The target is 50S ribosomal protein L30e from a Candidatus Aenigmatarchaeota archaeon, a small component of the ribosome's large subunit. The site is a patch where helices meet loops, and the binder is a 121-residue nanobody.

Target sequence: MAKDDKMIIGAKQIIAEIKSGKVKKVVVAKNCPKALTEKLVNVKVETFDGDQVQLGTKLGKPFPIAMVGFKDIYSELK

Starting nanobody: QVQLQESGGGLVQPGGSLRLSCAASGRDFSNDYMSWFRQAPGKEREFVAVATPRDGRTFYADSVQGRFTVSRDDAKNTVYLQMNSLKPEDTAVYYCAIVRVIGEDEPPTYWGQGTQVTVSA

Computed backbone of the complex, before any changes:
């Protein structure tokens, strides 16, 4: 199970935390909607090698996940 | 009301096989994600496998890839987990989970009561 203190999985929350400067890197699923990725400004963006379902399974969730936010650029999904 | 009932657990030797079933009732589940999770004593519940609605794609935890197969039968509202080449580390209570995704970041999850799988040398 991924650590909560290093990751944010809600797209609305991630976008808000980018504006506040607290999110430094976002990892997006291959099929993350363009309307969401367009809002990822002034932040490092990486693409997960899978779609939203696969990202959800990577994070141990029973639902698809469009993106994951990190407070620093060195954190990874593992 | 939604109800989930797992069955098919038991005691098996290493290298053996088991097939778990999860019968769901209470509504139509053709648009739901159907998943298997497991929880070993003293550990957190972990993802095992998922079968997506409609297009039937399947995804697996690395630890079970190639050994476990998830499938669904929407006519029977049932999800299955075929477990082959079982190892002692597969010992856990196995839960099915059903989620209808309707645009929420964290949609509600329905969980079964669990079925015990024990792999003992």
């Amino acid at each position: 199970m991924a650590k909560d203190d290093k990751m944010i999985i809600g797209a609305k929350q991630i976008i808000a935390e980018i504006k506040s400067g607290k999110v430094k890197k976002v990892v997006v699923a291959k099929n993350c909607p363009k309307a969401l990725t367009e809002k990822l400004v002034n932040v490092k963006v990486e693409t997960f090698d899978g779609d939203q379902v696969q990202l959800g399974t990577k994070l141990g969730k029973p639902f698809p996940i469009a993106m994951v936010g990190f407070k620093d650029i060195y954190s990874e999904l593992k | 009301q939604v109800q989930l009932q797992e069955s098919g657990g038991g005691l098996v030797q290493p290298g053996g096989s088991l097939r778990l079933s999860c019968a769901a009732s209470g509504r139509d589940f053709s648009n739901d994600y159907m998943s298997w999770f497991r929880q070993a004593p003293g550990k957190e519940r972990e993802f095992v496998a998922v079968a997506t609605p409609r297009d039937g794609r399947t995804f697996y935890a690395d630890s079970v890839q190639g050994r476990f197969t998830v499938s669904r039968d929407d006519a029977k509202n049932t999800v299955y987990l075929q477990m082959n080449s079982l190892k002692p580390e597969d010992t856990a209570v196995y839960y099915c989970a059903i989620v209808r995704v309707i645009g929420e970041d964290e949609p509600p999850t329905y969980w079964g009561q669990g079925t015990q799988v024990t792999v003992s040398a």

Every structure here is a computed model of the two proteins together, and every outcome is a prediction drawn from those models, with nothing measured. Residues are numbered sequentially along each chain, not by an antibody scheme.

At the start, the nanobody's CDR1, CDR3 and framework residue F37 gather around a target loop that displays P62, F63 and P64. CDR2 and framework residue F47 meet the neighboring stretch from D51 to T57. Each step mutates the incumbent, the best design so far, and its mutations are kept only if the variant ranks higher.

## Step 1: F59L and V99Y

F59 in CDR2 rests on the target's V53 and Q54, while V99 in CDR3 touches its P62. With leucine and tyrosine in their places, predicted affinity decreases sharply.

The variant has no reliable pose, so its contacts cannot be read. Tyrosine may be too bulky beside P62, but the two mutations are not separated here.

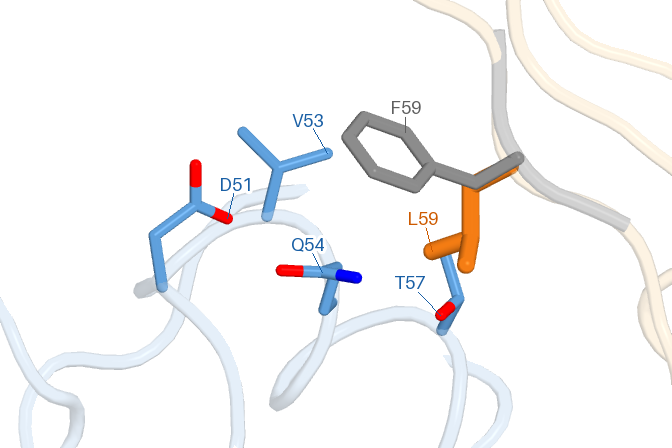
F59L overlaid on the earlier pose near target D51, V53, Q54 and T57, with the old side chain gray, the new one orange and target residues blue. Throughout, dashed lines are the polar contacts of just the one model drawn; the description keeps to bonds found in a majority of the models.

## Step 2: P108Y

P108 in CDR3 makes no lasting contact with the target. Changing it to tyrosine gives a better predicted binder, which becomes the incumbent.

Y108 makes no lasting contact either, but the interface shifts elsewhere. The binder's S35 now meets target P62, and its F47 reaches K61 and P62. Meanwhile, binder residues Y33, F37 and E106 let go of V53, G60 and F63, respectively. Proline restricts the backbone, so replacing it may let CDR3 settle differently.

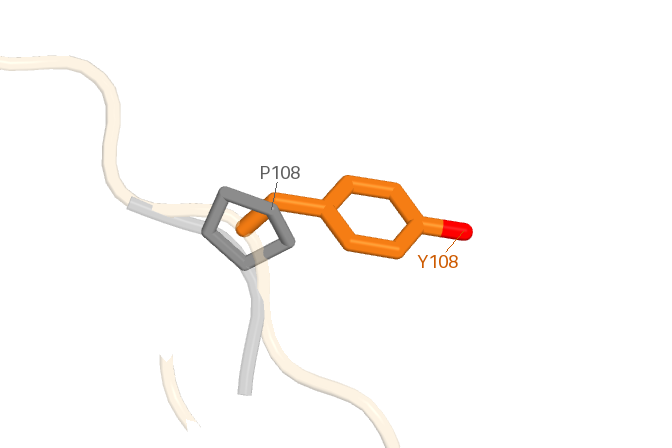
P108Y, with no target residue close enough to draw.

## Step 3: Y33L

Y33 in CDR1, which lies against the target's F63 and P64, becomes leucine. The variant ranks about the same, and the incumbent keeps its tyrosine.

L33 holds both contacts and adds target V53, while other contacts come and go around the target loop. An aliphatic side chain can apparently cover this nonpolar patch about as well as the tyrosine ring.

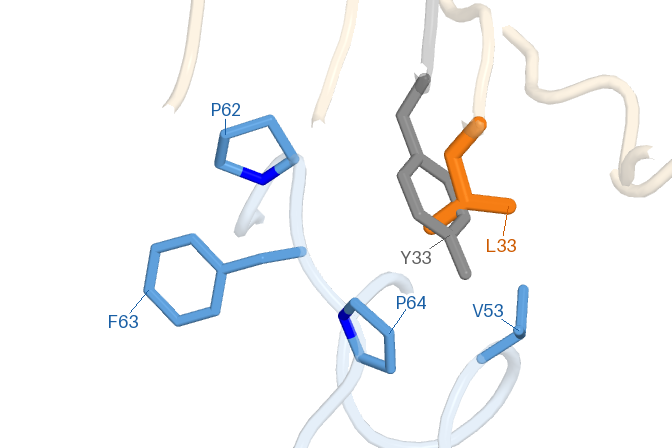
Y33L beside target V53, P62, F63 and P64.

## Step 4: S35T

S35 in CDR1 sits against target P62, and threonine adds just a methyl group to it. The result is a much poorer predicted binder, so serine stays.

No dependable complex emerges. Since threonine keeps the hydroxyl, the likely problem is a lack of room for a branched side chain next to the proline ring.

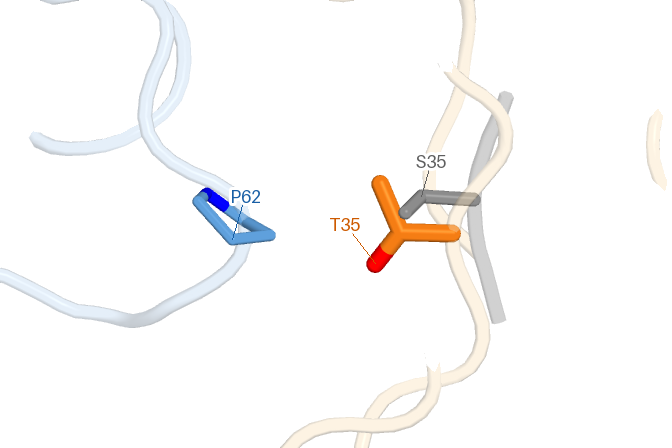
S35T next to target P62.

## Step 5: S35Q and D105S

Glutamine replaces S35, the neighbor of target P62, and serine replaces D105, a CDR3 residue with no stable target contact in the incumbent. This pair ranks far lower and is dropped.

The nanobody's placement becomes uncertain. Crowding at position 35 would agree with step 4, although D105S may contribute.

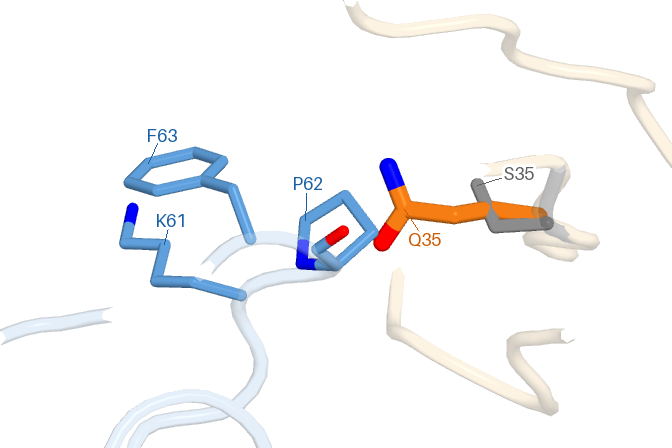
S35Q overlaid on the earlier pose, with target K61, P62 and F63.

## Step 6: Y33K and T52W

Y33 covers the target's F63 and P64, and T52 in CDR2 touches its V53. When they become lysine and tryptophan, predicted affinity decreases steeply, and neither is kept.

There is no trustworthy pose to inspect. Lysine would bring a charge to a nonpolar patch, and tryptophan needs much more room than threonine, so either could be responsible.

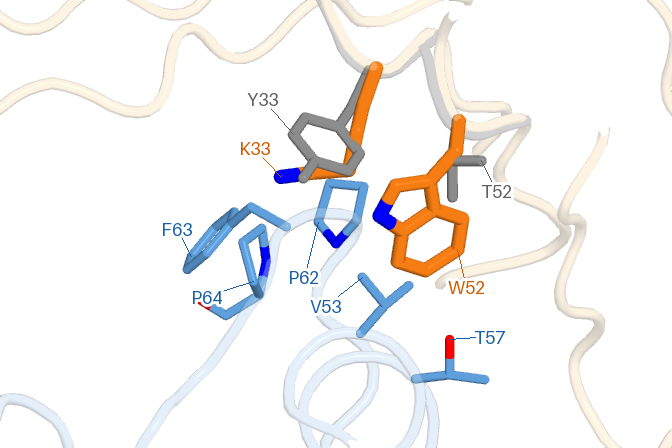
Y33K and T52W overlaid on the earlier pose, with target V53, T57, P62, F63 and P64.

## Step 7: V101P and P107I

Both mutations fall in CDR3, where V101 grazes the target's F63 and P64, and P107 leans on F63. The variant ranks lower, leaving the incumbent in place.

I107 still meets F63, but P101 has no persistent contact, and the binder's F47 loses target K61. Moving a proline within CDR3 may bend the loop unfavorably, though neither mutation is tested alone.

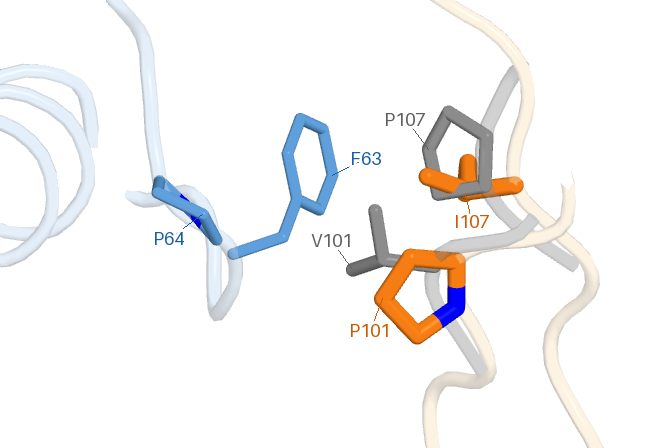
V101P and P107I near target F63 and P64.

## Step 8: Y33F and R57H

Y33, on the target's F63 and P64, loses its hydroxyl. R57 in CDR2, which forms a salt bridge with target D51, becomes histidine. Together they make a far poorer predicted binder, which is set aside.

The model cannot place this variant with confidence. Position 33 has already accepted leucine, so suspicion falls more on R57H: histidine is shorter than arginine and mostly uncharged, making it an unlikely salt bridge partner.

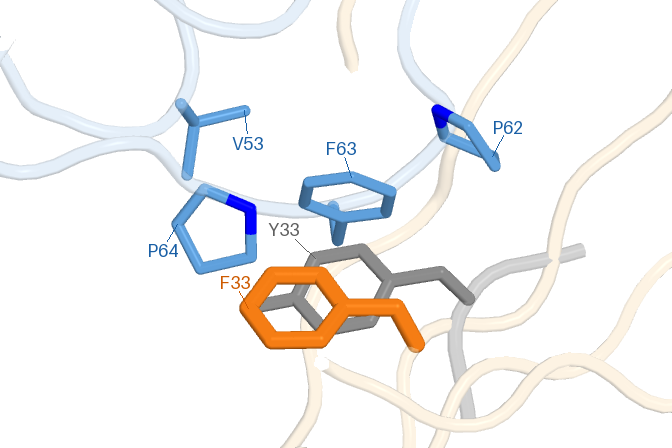
Y33F with target V53, P62, F63 and P64.

## Step 9: D28T and F59L

D28 in CDR1 has no regular contact with the target, while F59 now lies across V53, Q54 and T57 on a target helix. With threonine at 28 and leucine at 59, predicted affinity increases, and both pass into the new incumbent.

L59 touches the same helix residues, and T28 stays out of the interface. Leucine may fit the helix more comfortably, or removing a negative charge may help, but the contacts do not settle it. The result also points to V99Y as the likelier problem in step 1, although the background differs.

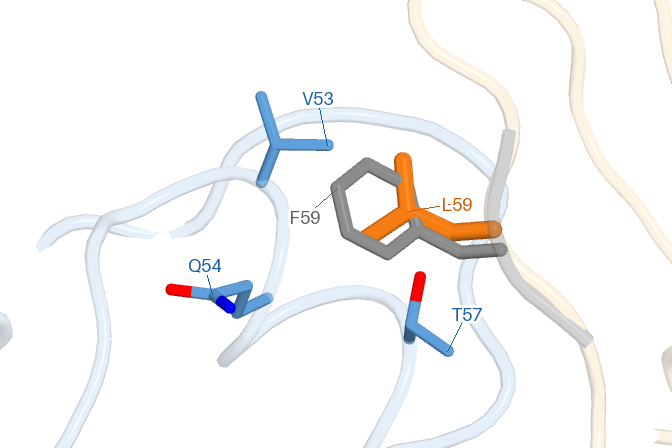
F59L against target V53, Q54 and T57.

## Step 10: T52S and P107V

T52, which only brushes target V53, shrinks to serine, and P107, resting on target F63, becomes valine. The variant ranks far below the incumbent and is discarded.

No well-defined pose remains, and the earlier contacts do not explain so large a loss. Both variants that alter T52 have fared badly, but each carries another mutation.

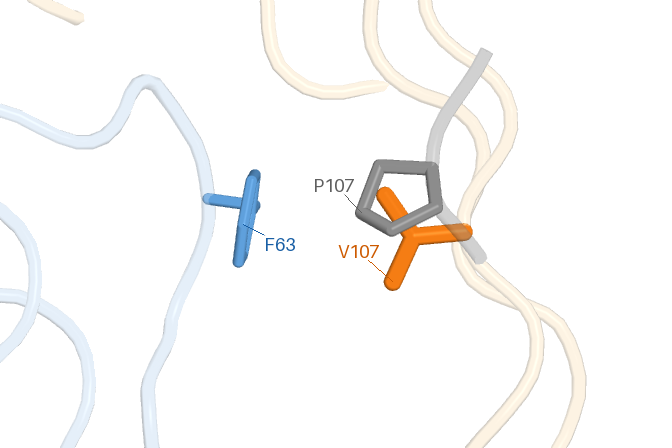
P107V beside target F63.

## Step 11: S35F

Phenylalanine puts a large ring where S35 meets target P62. Predicted affinity decreases greatly, and the incumbent stands.

The modeled binding arrangement is again unreliable. A hydrophobic ring can pair well with proline, but only if it has space. As with threonine and glutamine, the simplest reading is that this position is too tight.

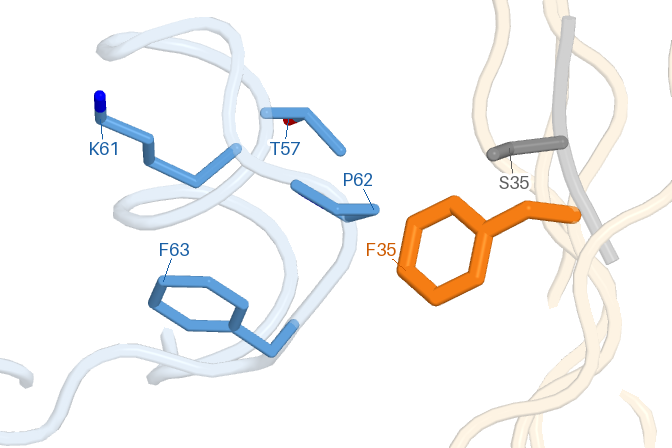
S35F among target T57, K61, P62 and F63.

## Step 12: E104R and P107R

Two CDR3 residues become arginine. E104 lies against target K12 and forms a salt bridge with it, and P107 touches target F63. The variant is a much better predicted binder and takes over as the incumbent.

R104 gives up K12 and rests on target L36, while R107 keeps the F63 contact. Between them, the binder's D105 now settles against target G10 and A11 and gains a hydrogen bond to the A11 backbone.

Arginine's long side chain can lie along nonpolar or aromatic groups, and removing the proline may free the loop to position D105. Those gains seem to outweigh the lost salt bridge, though the credit belongs to the pair.

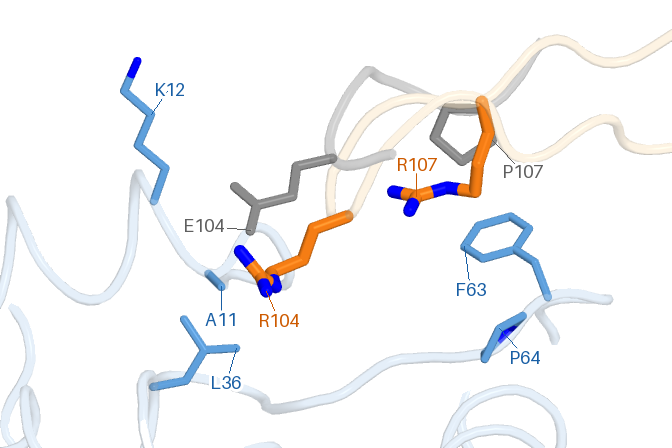
E104R and P107R with target A11, K12, L36, F63 and P64.

## Step 13: Y33H and D105V

Histidine replaces Y33 over the target's F63 and P64. Valine replaces D105, which touches target G10 and A11 and hydrogen bonds to the backbone of A11 and K12. This combination ranks much lower and is not carried forward.

It yields no convincing pose. Aspartate suits the exposed backbone NH groups typical of a helix's first turn, and valine's side chain cannot accept their hydrogen bonds. The more polar histidine may also cost something at 33.

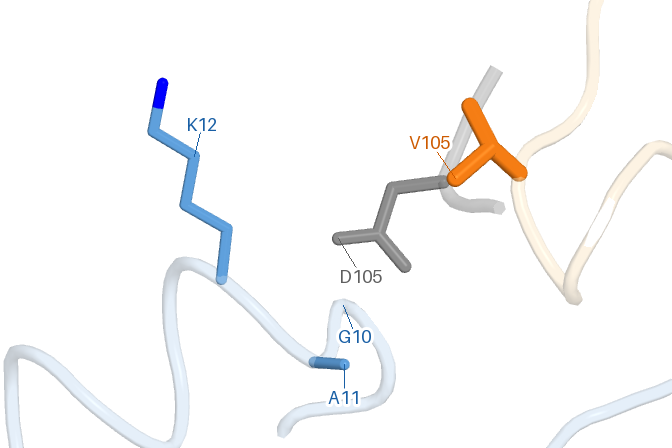
D105V overlaid on the earlier pose, with target G10, A11 and K12.

## Step 14: R57Y and L59F

R57, the salt bridge partner of target D51, becomes tyrosine. L59, on the target's V53, Q54 and T57, returns to phenylalanine. A large decrease in predicted affinity follows, so the incumbent is unchanged.

How this variant would sit is unclear. Earlier incumbents hold a pose with F59, which makes the loss of arginine's charge the stronger suspect, as in step 8.

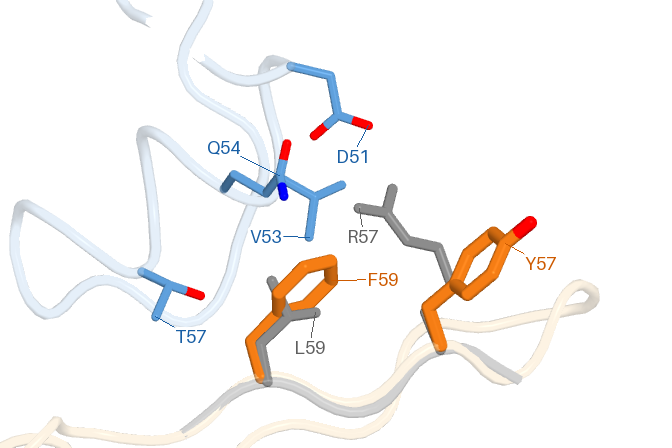
R57Y and L59F overlaid on the earlier pose, with target D51, V53, Q54 and T57.

## Step 15: V50I and R104S

V50 in CDR2 touches target P62, and R104 lies on target L36. Swapping in isoleucine and serine gives a poorer predicted binder, and both mutations are dropped.

I50 meets the target's V53 and T57 in place of P62, and S104 hardly reaches L36. The binder's F37 and T52 gain contacts, but its Y33, S35 and F47 lose F63, P62 and G60, respectively. The larger residue at 50 may shift the nanobody on the target loop, while serine is probably too short to stand in for arginine.

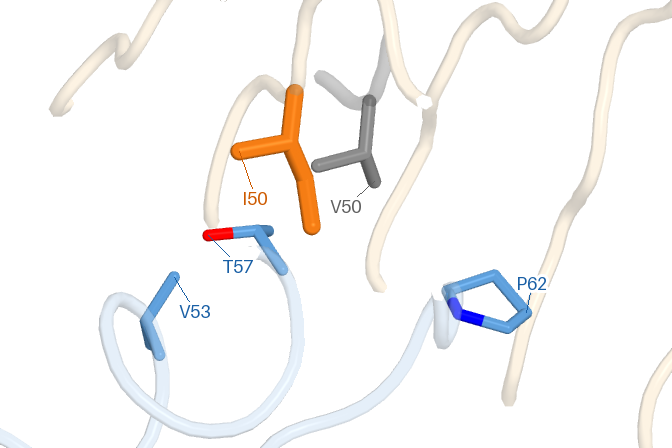
V50I near target V53, T57 and P62.

## Step 16: S35D and D105Q

S35, against target P62, becomes aspartate. D105, hydrogen bonded to the target backbone at A11 and K12, becomes glutamine. Predicted affinity decreases sharply, and the variant is rejected.

With no credible pose, the cause can only be inferred. Aspartate would add bulk and charge to a tight spot, and the longer, neutral glutamine may not reproduce the backbone hydrogen bonds.

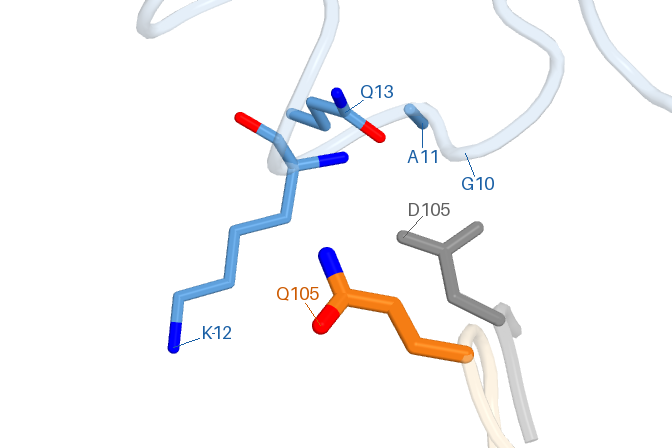
D105Q overlaid on the earlier pose, with target G10, A11, K12 and Q13.

## The final design

The best design is the incumbent from step 12, carrying D28T, F59L, E104R, P107R and P108Y. It ranks far higher than the starting nanobody, and its interface is modeled with confidence.

Final sequence: QVQLQESGGGLVQPGGSLRLSCAASGRTFSNDYMSWFRQAPGKEREFVAVATPRDGRTLYADSVQGRFTVSRDDAKNTVYLQMNSLKPEDTAVYYCAIVRVIGRDERYTYWGQGTQVTVSA

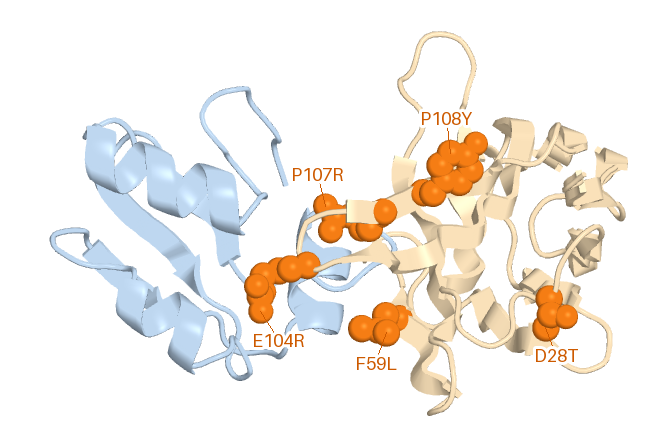
The whole final complex, with the target pale blue, the binder pale orange and side chains that differ from the start as orange spheres.

## What this target wants

The predictions favor a close, largely nonpolar fit around the target's P62, F63 and P64. Binder residues S35, F37, F47, V50 and V99 surround P62, while Y33, V99 and R107 cover F63. Position 35 does best as a small serine, since even threonine is heavily penalized. Position 33 accepts tyrosine or leucine about equally.

Polar anchors flank this core. On one side, the models favor arginine at 57 to pair with target D51, alongside leucine at 59 on the helix. On the other, they favor aspartate at 105 to meet the target backbone at A11 and K12, with long arginines at 104 and 107 lying on L36 and F63. Tyrosine is preferred to proline at 108 despite making no steady contact, which suggests that the shape of CDR3 matters too.

The clearest thing to avoid is extra bulk at 35. The predictions also disfavor larger residues at 50 and 99, lysine or histidine at 33, proline at 101, and replacing T52, R57 or D105, although each of those warnings rests on paired mutations.